The binder covered a largely nonpolar patch formed by two loops, a short helix and adjoining strands of its target, the bifunctional NMN adenylyltransferase/Nudix hydrolase of Hartmannibacter diazotrophicus. All structures and binding effects described here were computed, and none was measured.

Target sequence: MGDWPVMPRLGVSAAVWHAGRLLLVRRGKAPYAGLWSLPGGHVEAGELLADAARREVLEECGLSIETVGVPSLLESVRHDGDGHLAAHYVIAVFAGRLVGSDAIHAGDDAEEAGWHEPEVLSILPHTPGLLRYAFEARDKLPDEACP

Starting binder, a 77-residue minibinder: QSSSSLIEILRQLSPEEALRMIWQILMKADFGLSDEEMDAIEKMLKDLQKSTNPKVRRMASSLLIFLKSRRKERKSQ

Backbone model:
């Protein structure tokens, strides 16, 4: 048993709202390959959380954002089919506001990112917790909040 | 309990309802599908990828990727 324990890993994501629509990307890898999620990724060494969120949105979507307020924390724990811990993530979810152009430039996977109206979120297959954190973030953005 | 019963239910639903049910099933840690049921669902998803409804096409495409990923996970166990 050459066990290296699965360690909690720190990530970020951004719920970016613009003109009543949410920025989403489609996951390319497990877990939840094929499902829609917020843009995000791992925090790099020496990187502040808000800087990581801005970097990930720029890398995945070609968009510049500013973060607003204190991020929400999402904790994701996954076990494999044998019941062993397979992954543990703590993800800081930022509310994001677009700065400048809304034109998406995804890398080679352009169809994997897009602006989505809230009504499609009920039918768009997505990662667990997406709706909660997306709408919590919207409430932090005065121009996007629903009365 | 029969695999034909689940597949018959899915075939009687509208495309959107069937896709929602498939999504919910695949989210479960132990989704309890036979290989035959997964083959049938995979075929249904491939057919729905050709729908004239853009929402159905997008939903089917996402779930086909997800199904294939879940099948790989089960085989490696």
């Amino acid at each position: 048993m050459g066990d290296w324990p699965v360690m909690p890993r720190l990530g970020v994501s951004a719920a970016v709202w613009h003109a009543g629509r949410l920025l989403l990307v489609r996951r390319g890898k497990a877990p939840y390959a094929g499902l829609w999620s917020l843009p995000g990724g791992h925090v790099e060494a020496g990187e502040l959380l808000a800087d990581a969120a801005r970097r990930e949105v720029l890398e995945e979507c070609g968009l510049s954002i500013e973060t607003v307020g204190v991020p929400s924390l999402l904790e994701s724990v996954r076990h494999d089919g044998d019941g062993h811990l397979a992954a543990h993530y703590v993800i800081a979810v930022f509310a994001g506001r677009l700065v400048g152009s809304d034109a998406i430039h995804a890398g080679d996977d352009a169809e994997e990112a897009g602006w989505h109206e809230p009504e499609v979120l009920s039918i768009l297959p997505h990662t667990p917790g997406l709706l909660r954190y997306a709408f919590e973030a919207r409430d932090k953005l005065p121009d996007e909040a629903c009365p | 309990q029969s695999s034909s019963s689940l597949i018959e239910i899915l075939r009687q639903l509208s495309p959107e309802e069937a896709l929602r049910m498939i999504w919910q099933i695949l989210m479960k840690a132990d989704f309890g599908l036979s290989d035959e049921e997964m083959d049938a669902i995979e075929k249904m998803l491939k057919d729905l990828q050709k729908s004239t409804n853009p929402k159905v096409r997008r939903m089917a495409s996402s779930l086909l990727i997800f199904l294939k990923s879940r099948r790989k996970e089960r085989k490696s166990q």

From binder helix 2, Arg20, Trp23 and Met27 reached the target's Ser122–Pro128 stretch and Tyr32. Helix 4 lay along target residues Tyr32–Trp36, Ile123 and Pro125. Each mutant was built on and compared with the reference, the best design up to that point.

## Mutant 1: Q77H

With Q77H engineered into the binder, the target was predicted to find it an essentially unchanged partner. The C-terminal glutamine had only grazed target Asp80 and Gly81, and histidine made no lasting contact. The mutation was not retained.

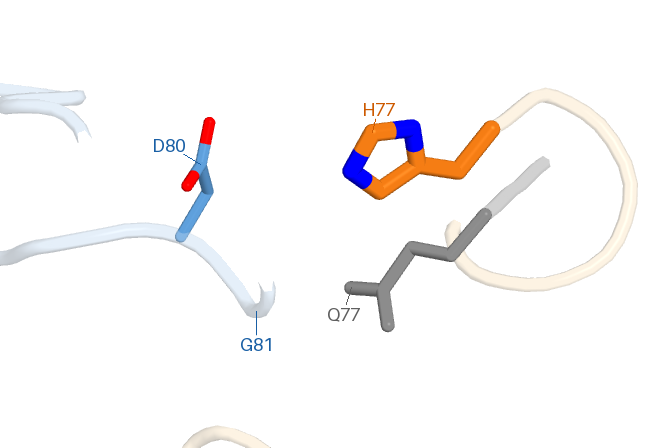
Q77H near target Asp80 and Gly81, with the old side chain gray, the new one orange and target residues blue. These views use one predicted model apiece and draw its polar contacts as dashes; the text goes by what most predictions agree on, which may be fewer bonds.

## Mutant 2: W23Y

For W23Y, in helix 2, predicted affinity went down. Tryptophan had rested on target Leu124, Pro125 and His126. Tyrosine touched Leu35 and Pro125 and hydrogen-bonded to the His126 backbone, while binder Arg20 lost its bond to the target Ser122 backbone. The smaller ring probably covered this loop less well, and Trp23 stayed.

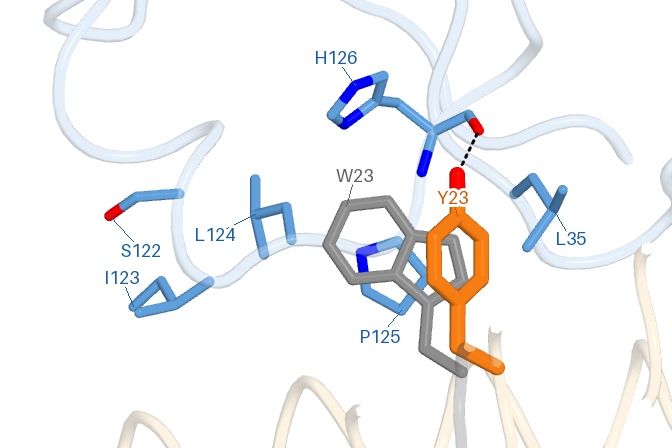
W23Y with target Leu35 and Ser122–His126.

## Mutant 3: F66I

Carrying F66I in helix 4, the binder was predicted to bind far less strongly. Phenylalanine had lain against target Tyr32 and Leu35, its backbone hydrogen-bonded to that of Ala33. The mutant, which was discarded, could not be placed reliably on the target, suggesting that hydrophobicity alone could not replace the flat ring.

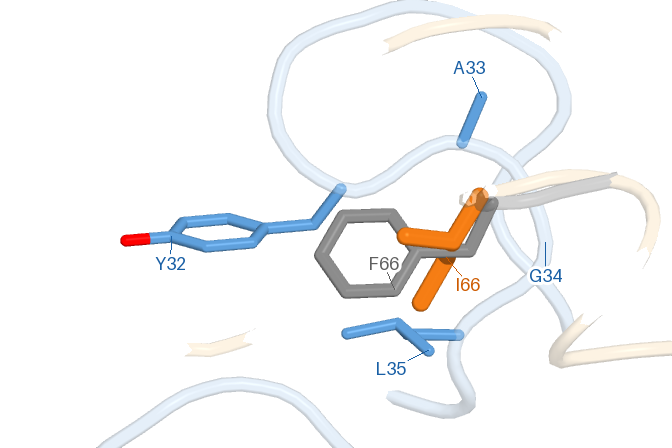
F66I laid onto the reference pose, with target Tyr32–Leu35.

## Mutant 4: I65W

With I65W, binding was expected to decrease relative to the reference. Isoleucine, in helix 4, had contacted target Ala33 and Gly34. Tryptophan kept both and also reached Arg26 and Gly28, so the contacts did not explain the decline. Ile65 was kept.

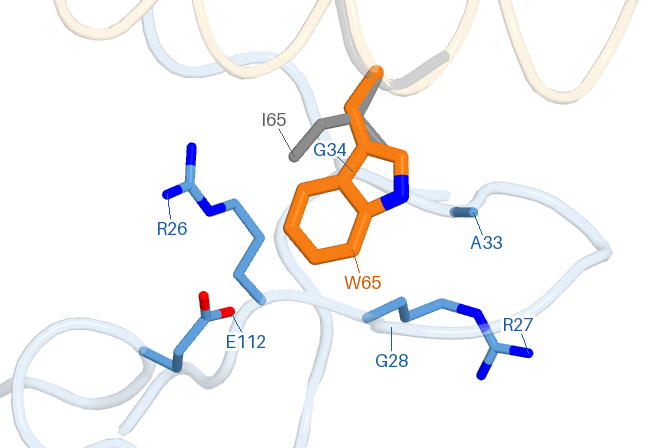
I65W with target Arg26, Gly28, Ala33 and Gly34.

## Mutant 5: R58E

The R58E mutant looked like an improvement in predicted binding. Arginine, in helix 4, had merely brushed target Trp36, His116 and Leu124. Glutamate formed a salt bridge with Arg26, hydrogen-bonded to Trp36 and leaned on Trp36 and Leu124. These gains apparently outweighed the nearby negative charge of target Glu112, and the mutant became the reference.

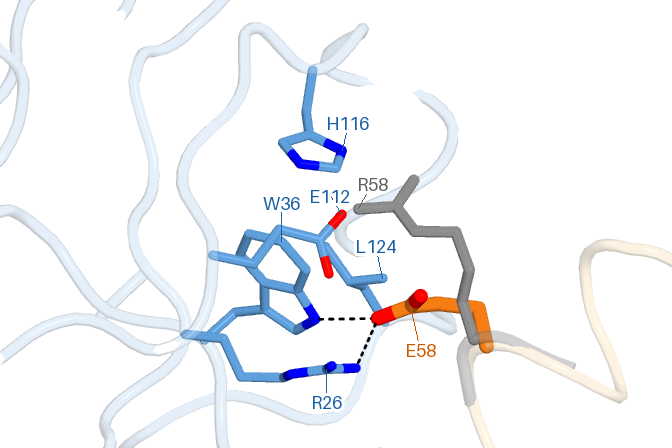
R58E with target Arg26, Trp36, Glu112, His116 and Leu124.

## Mutant 6: S62I

The model suggested that S62I left affinity far lower than before. Serine, in helix 4, had hydrogen-bonded to target Trp36 and the Gly34 backbone while touching Pro125. Isoleucine gave no dependable complex, plausibly because it adds bulk and lacks the hydroxyl. Ser62 remained.

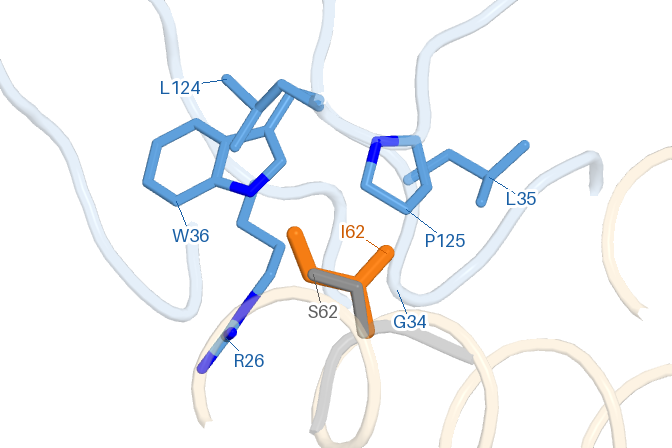
S62I laid onto the reference pose, with target Gly34, Trp36 and Pro125.

## Mutant 7: F66D

F66D was predicted to make the binder a much looser partner and was dropped. No trustworthy binding geometry emerged. Aspartate removed the ring that had met target Tyr32 and Leu35, and burying a charge there would probably be costly.

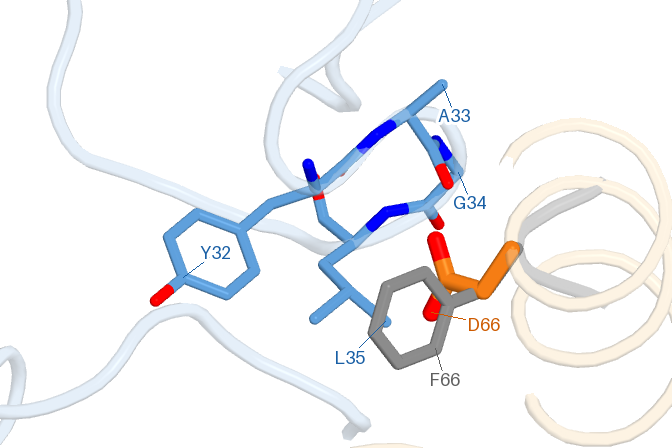
F66D laid onto the reference pose, with target Tyr32–Leu35.

## Mutant 8: E58F

For E58F, computed affinity fell. Phenylalanine touched only target Leu124, giving up the salt bridge to Arg26 and both interactions with Trp36. Escaping the like charge of target Glu112 apparently did not compensate, and Glu58 was kept.

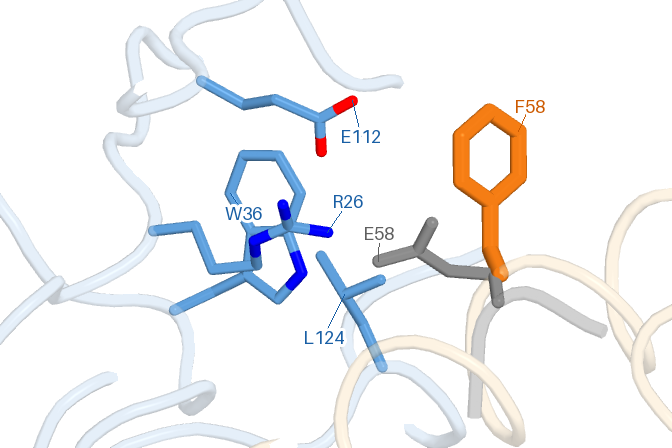
E58F with target Arg26, Trp36, Glu112 and Leu124.

## Mutant 9: F66G

With F66G, the binder was predicted to hold the target far more weakly, and its position became uncertain. Glycine offered nothing to target Tyr32 and Leu35, and it also tends to destabilize helices. The reference stood.

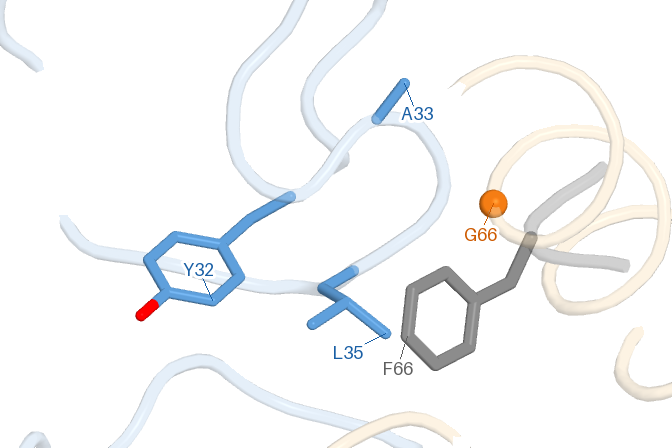
F66G with target Tyr32, Ala33 and Leu35.

## Mutant 10: M59A

With M59A, binding was expected to increase greatly, and this mutant became the reference. Alanine, in helix 4, contacted target Ile123 and Pro125 just as methionine had. Binder Glu16 gained contact with Ile123, while binder Glu58 lost its salt bridge to target Arg26 and its hydrogen bond to Trp36. The smaller side chain may have let the binder settle more comfortably, although the contacts alone did not account for so large a gain.

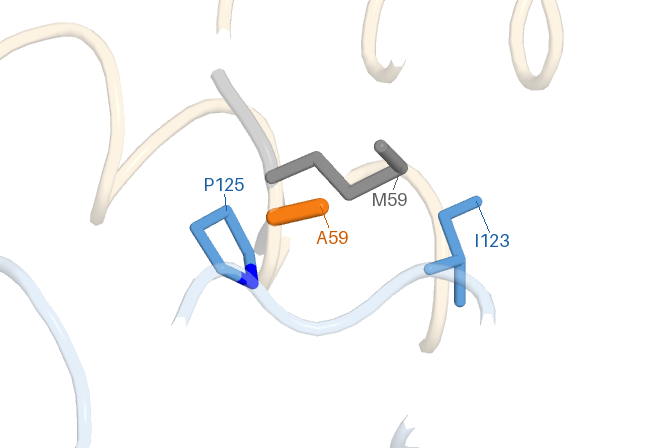
M59A with target Ile123 and Pro125.

## Mutant 11: M27I

The M27I mutant appeared neutral in predicted binding and was not adopted. Both side chains reached from helix 2 to target Tyr32 and Pro128, suggesting that this nonpolar site accepted either shape.

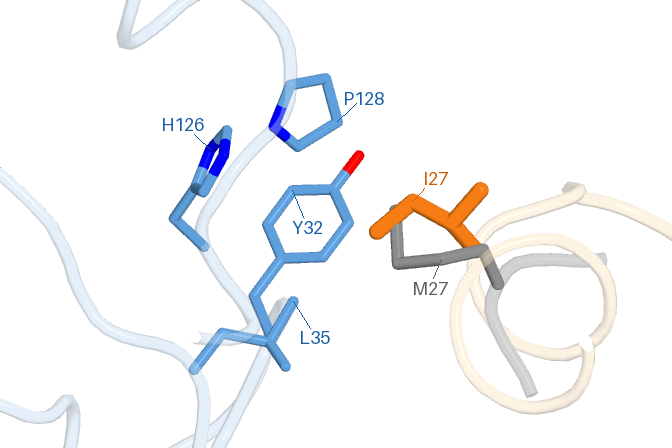
M27I with target Tyr32 and Pro128.

## Mutant 12: W23Y

The model suggested that W23Y, now on the Glu58/Ala59 background, again lowered affinity. Tyrosine once more traded packing against target Leu124 and His126 for contact with Leu35 and a hydrogen bond to the His126 backbone. No loss at binder Arg20 accompanied it this time, which pointed to the ring itself. Trp23 stayed.

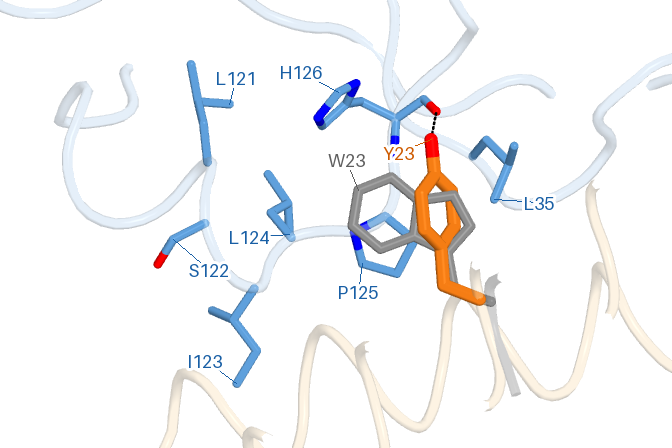
W23Y with target Leu35, Leu124, Pro125 and His126.

## Mutant 13: F66V

F66V was predicted to leave the target with a far looser partner and was discarded. Valine touched target Gly34 and Leu35 but lost Tyr32 and the backbone bond to Ala33. The interface also shifted: binder Trp23 and Met27 picked up target Ile123 and Leu35, respectively, while binder Ala59 left Pro125 and binder Ser62 lost its bond to Gly34. The ring thus seemed to help position helix 4.

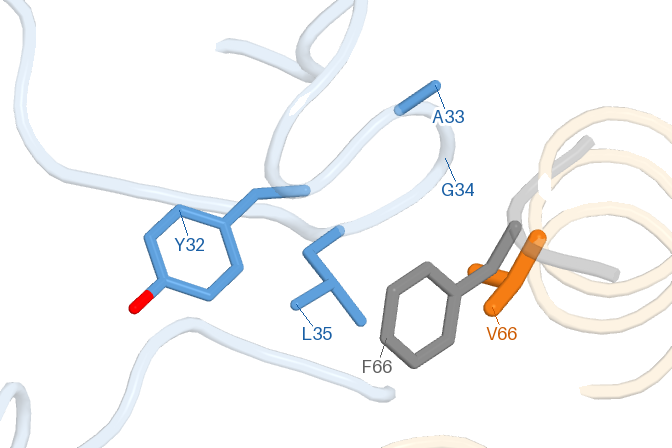
F66V with target Tyr32–Leu35.

## Mutant 14: K55L

For K55L, in helix 4, predicted affinity stayed about level. Lysine had by then come to rest on target Val120, and leucine added Ile123 and Leu124. This extra nonpolar contact brought no clear benefit, and Lys55 was kept.

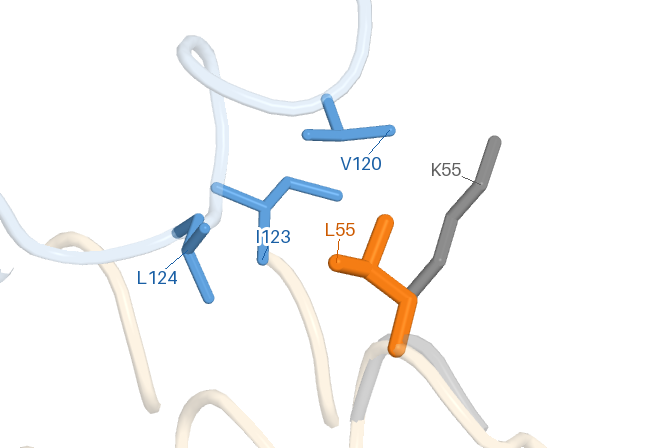
K55L with target Val120, Ile123 and Leu124.

## Mutant 15: M44I

Carrying M44I, the binder was predicted to bind about as strongly as before. Neither side chain at this helix 3 position made persistent contact with the target, and the reference was unchanged.

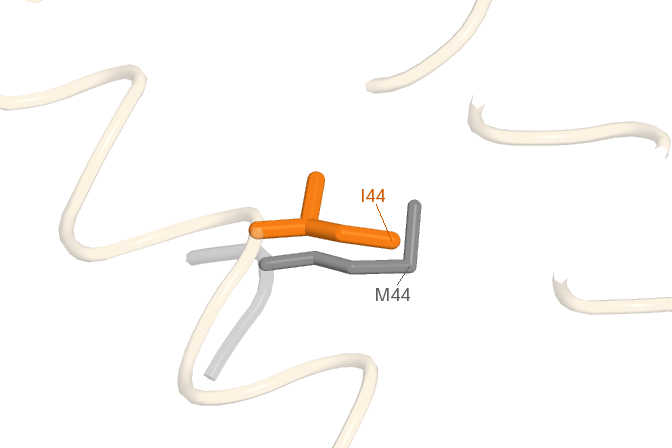
M44I, with no target residue close enough to be drawn.

## Mutant 16: F66M

With F66M, binding was expected to decrease sharply. Like valine, methionine touched target Gly34 and Leu35 but lost Tyr32 and the Ala33 backbone bond. New contacts from binder Met27 to target Leu35 and from binder Glu58 to target His116 did not compensate. Even a long, flexible hydrophobe seemed unable to mimic Phe66, which was retained.

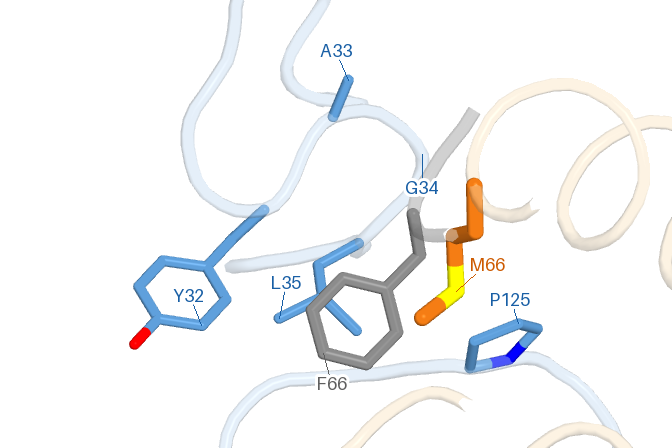
F66M with target Tyr32–Leu35 and Pro125.

## Mutant 17: S62W

The S62W mutant looked like a large step backward in predicted binding and yielded no reliable complex. As with isoleucine, a bulky group probably could not fit where serine had met target Gly34, Trp36 and Pro125. Ser62 stayed.

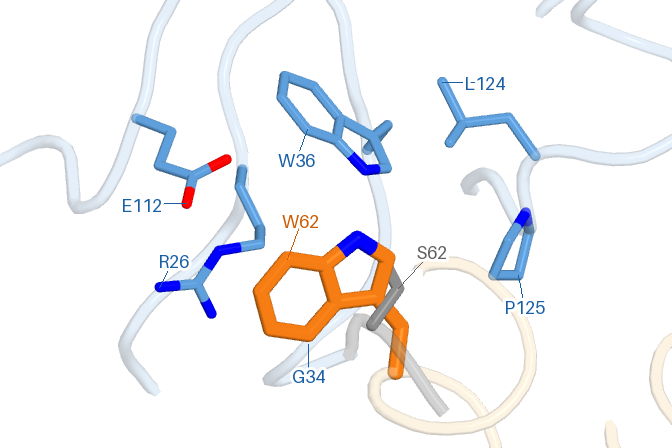
S62W with target Gly34, Trp36 and Pro125.

## Mutant 18: V56I

The model suggested that V56I left affinity roughly where it was. Valine and isoleucine, in helix 4, each only skimmed target Ile123, and the mutation was not carried forward.

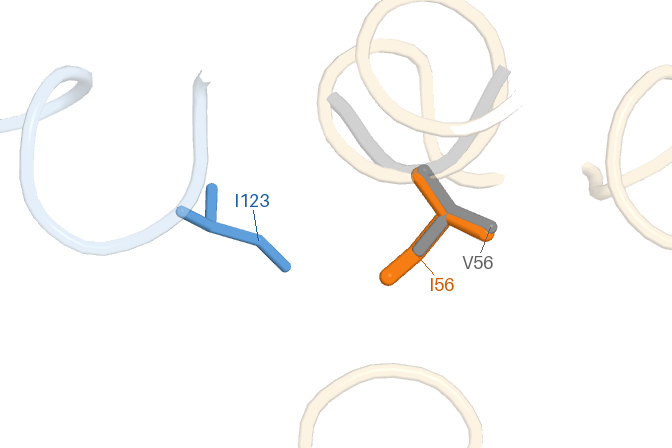
V56I with target Ile123.

## Final design and target preferences

The best design carried R58E and M59A. It was predicted to bind far better than the starting binder, and its interface was modelled with confidence.

Final binder: QSSSSLIEILRQLSPEEALRMIWQILMKADFGLSDEEMDAIEKMLKDLQKSTNPKVREAASSLLIFLKSRRKERKSQ

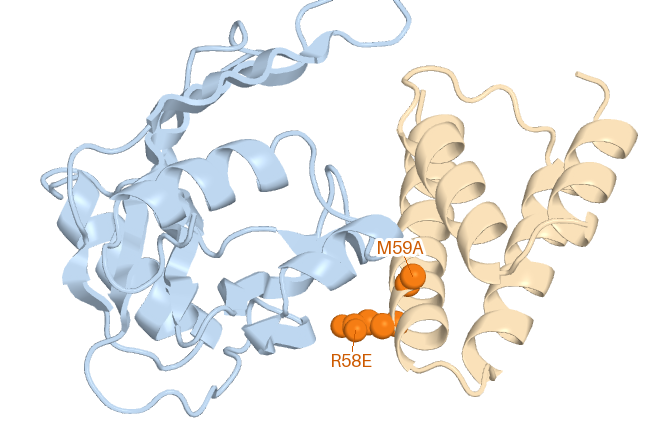
The final complex, with the target pale blue, the binder pale orange and the side chains changed by R58E and M59A as orange spheres.

The predictions favored an interface carried by three binder residues: Phe66, with its aromatic ring on target Tyr32 and Leu35; Ser62, small and hydrogen-bonding to target Gly34 and Trp36; and Trp23, with its broad ring across target Leu124–His126.

Beside these, they favored a small alanine at binder position 59, facing target Ile123 and Pro125, and glutamate over arginine or phenylalanine at 58. In the final model that glutamate hydrogen-bonded to target His116 and lay against Trp36 and Leu124, so its earlier salt bridge appeared dispensable. Binder position 27 accepted methionine or isoleucine, and the mutations tried at 44, 55, 56 and 77 mattered little.

The computed results argued against nonaromatic residues at binder position 66, bulky ones at 62, tyrosine at 23 and tryptophan at 65. On this surface they favored a close fit in size and shape over simply adding contacts.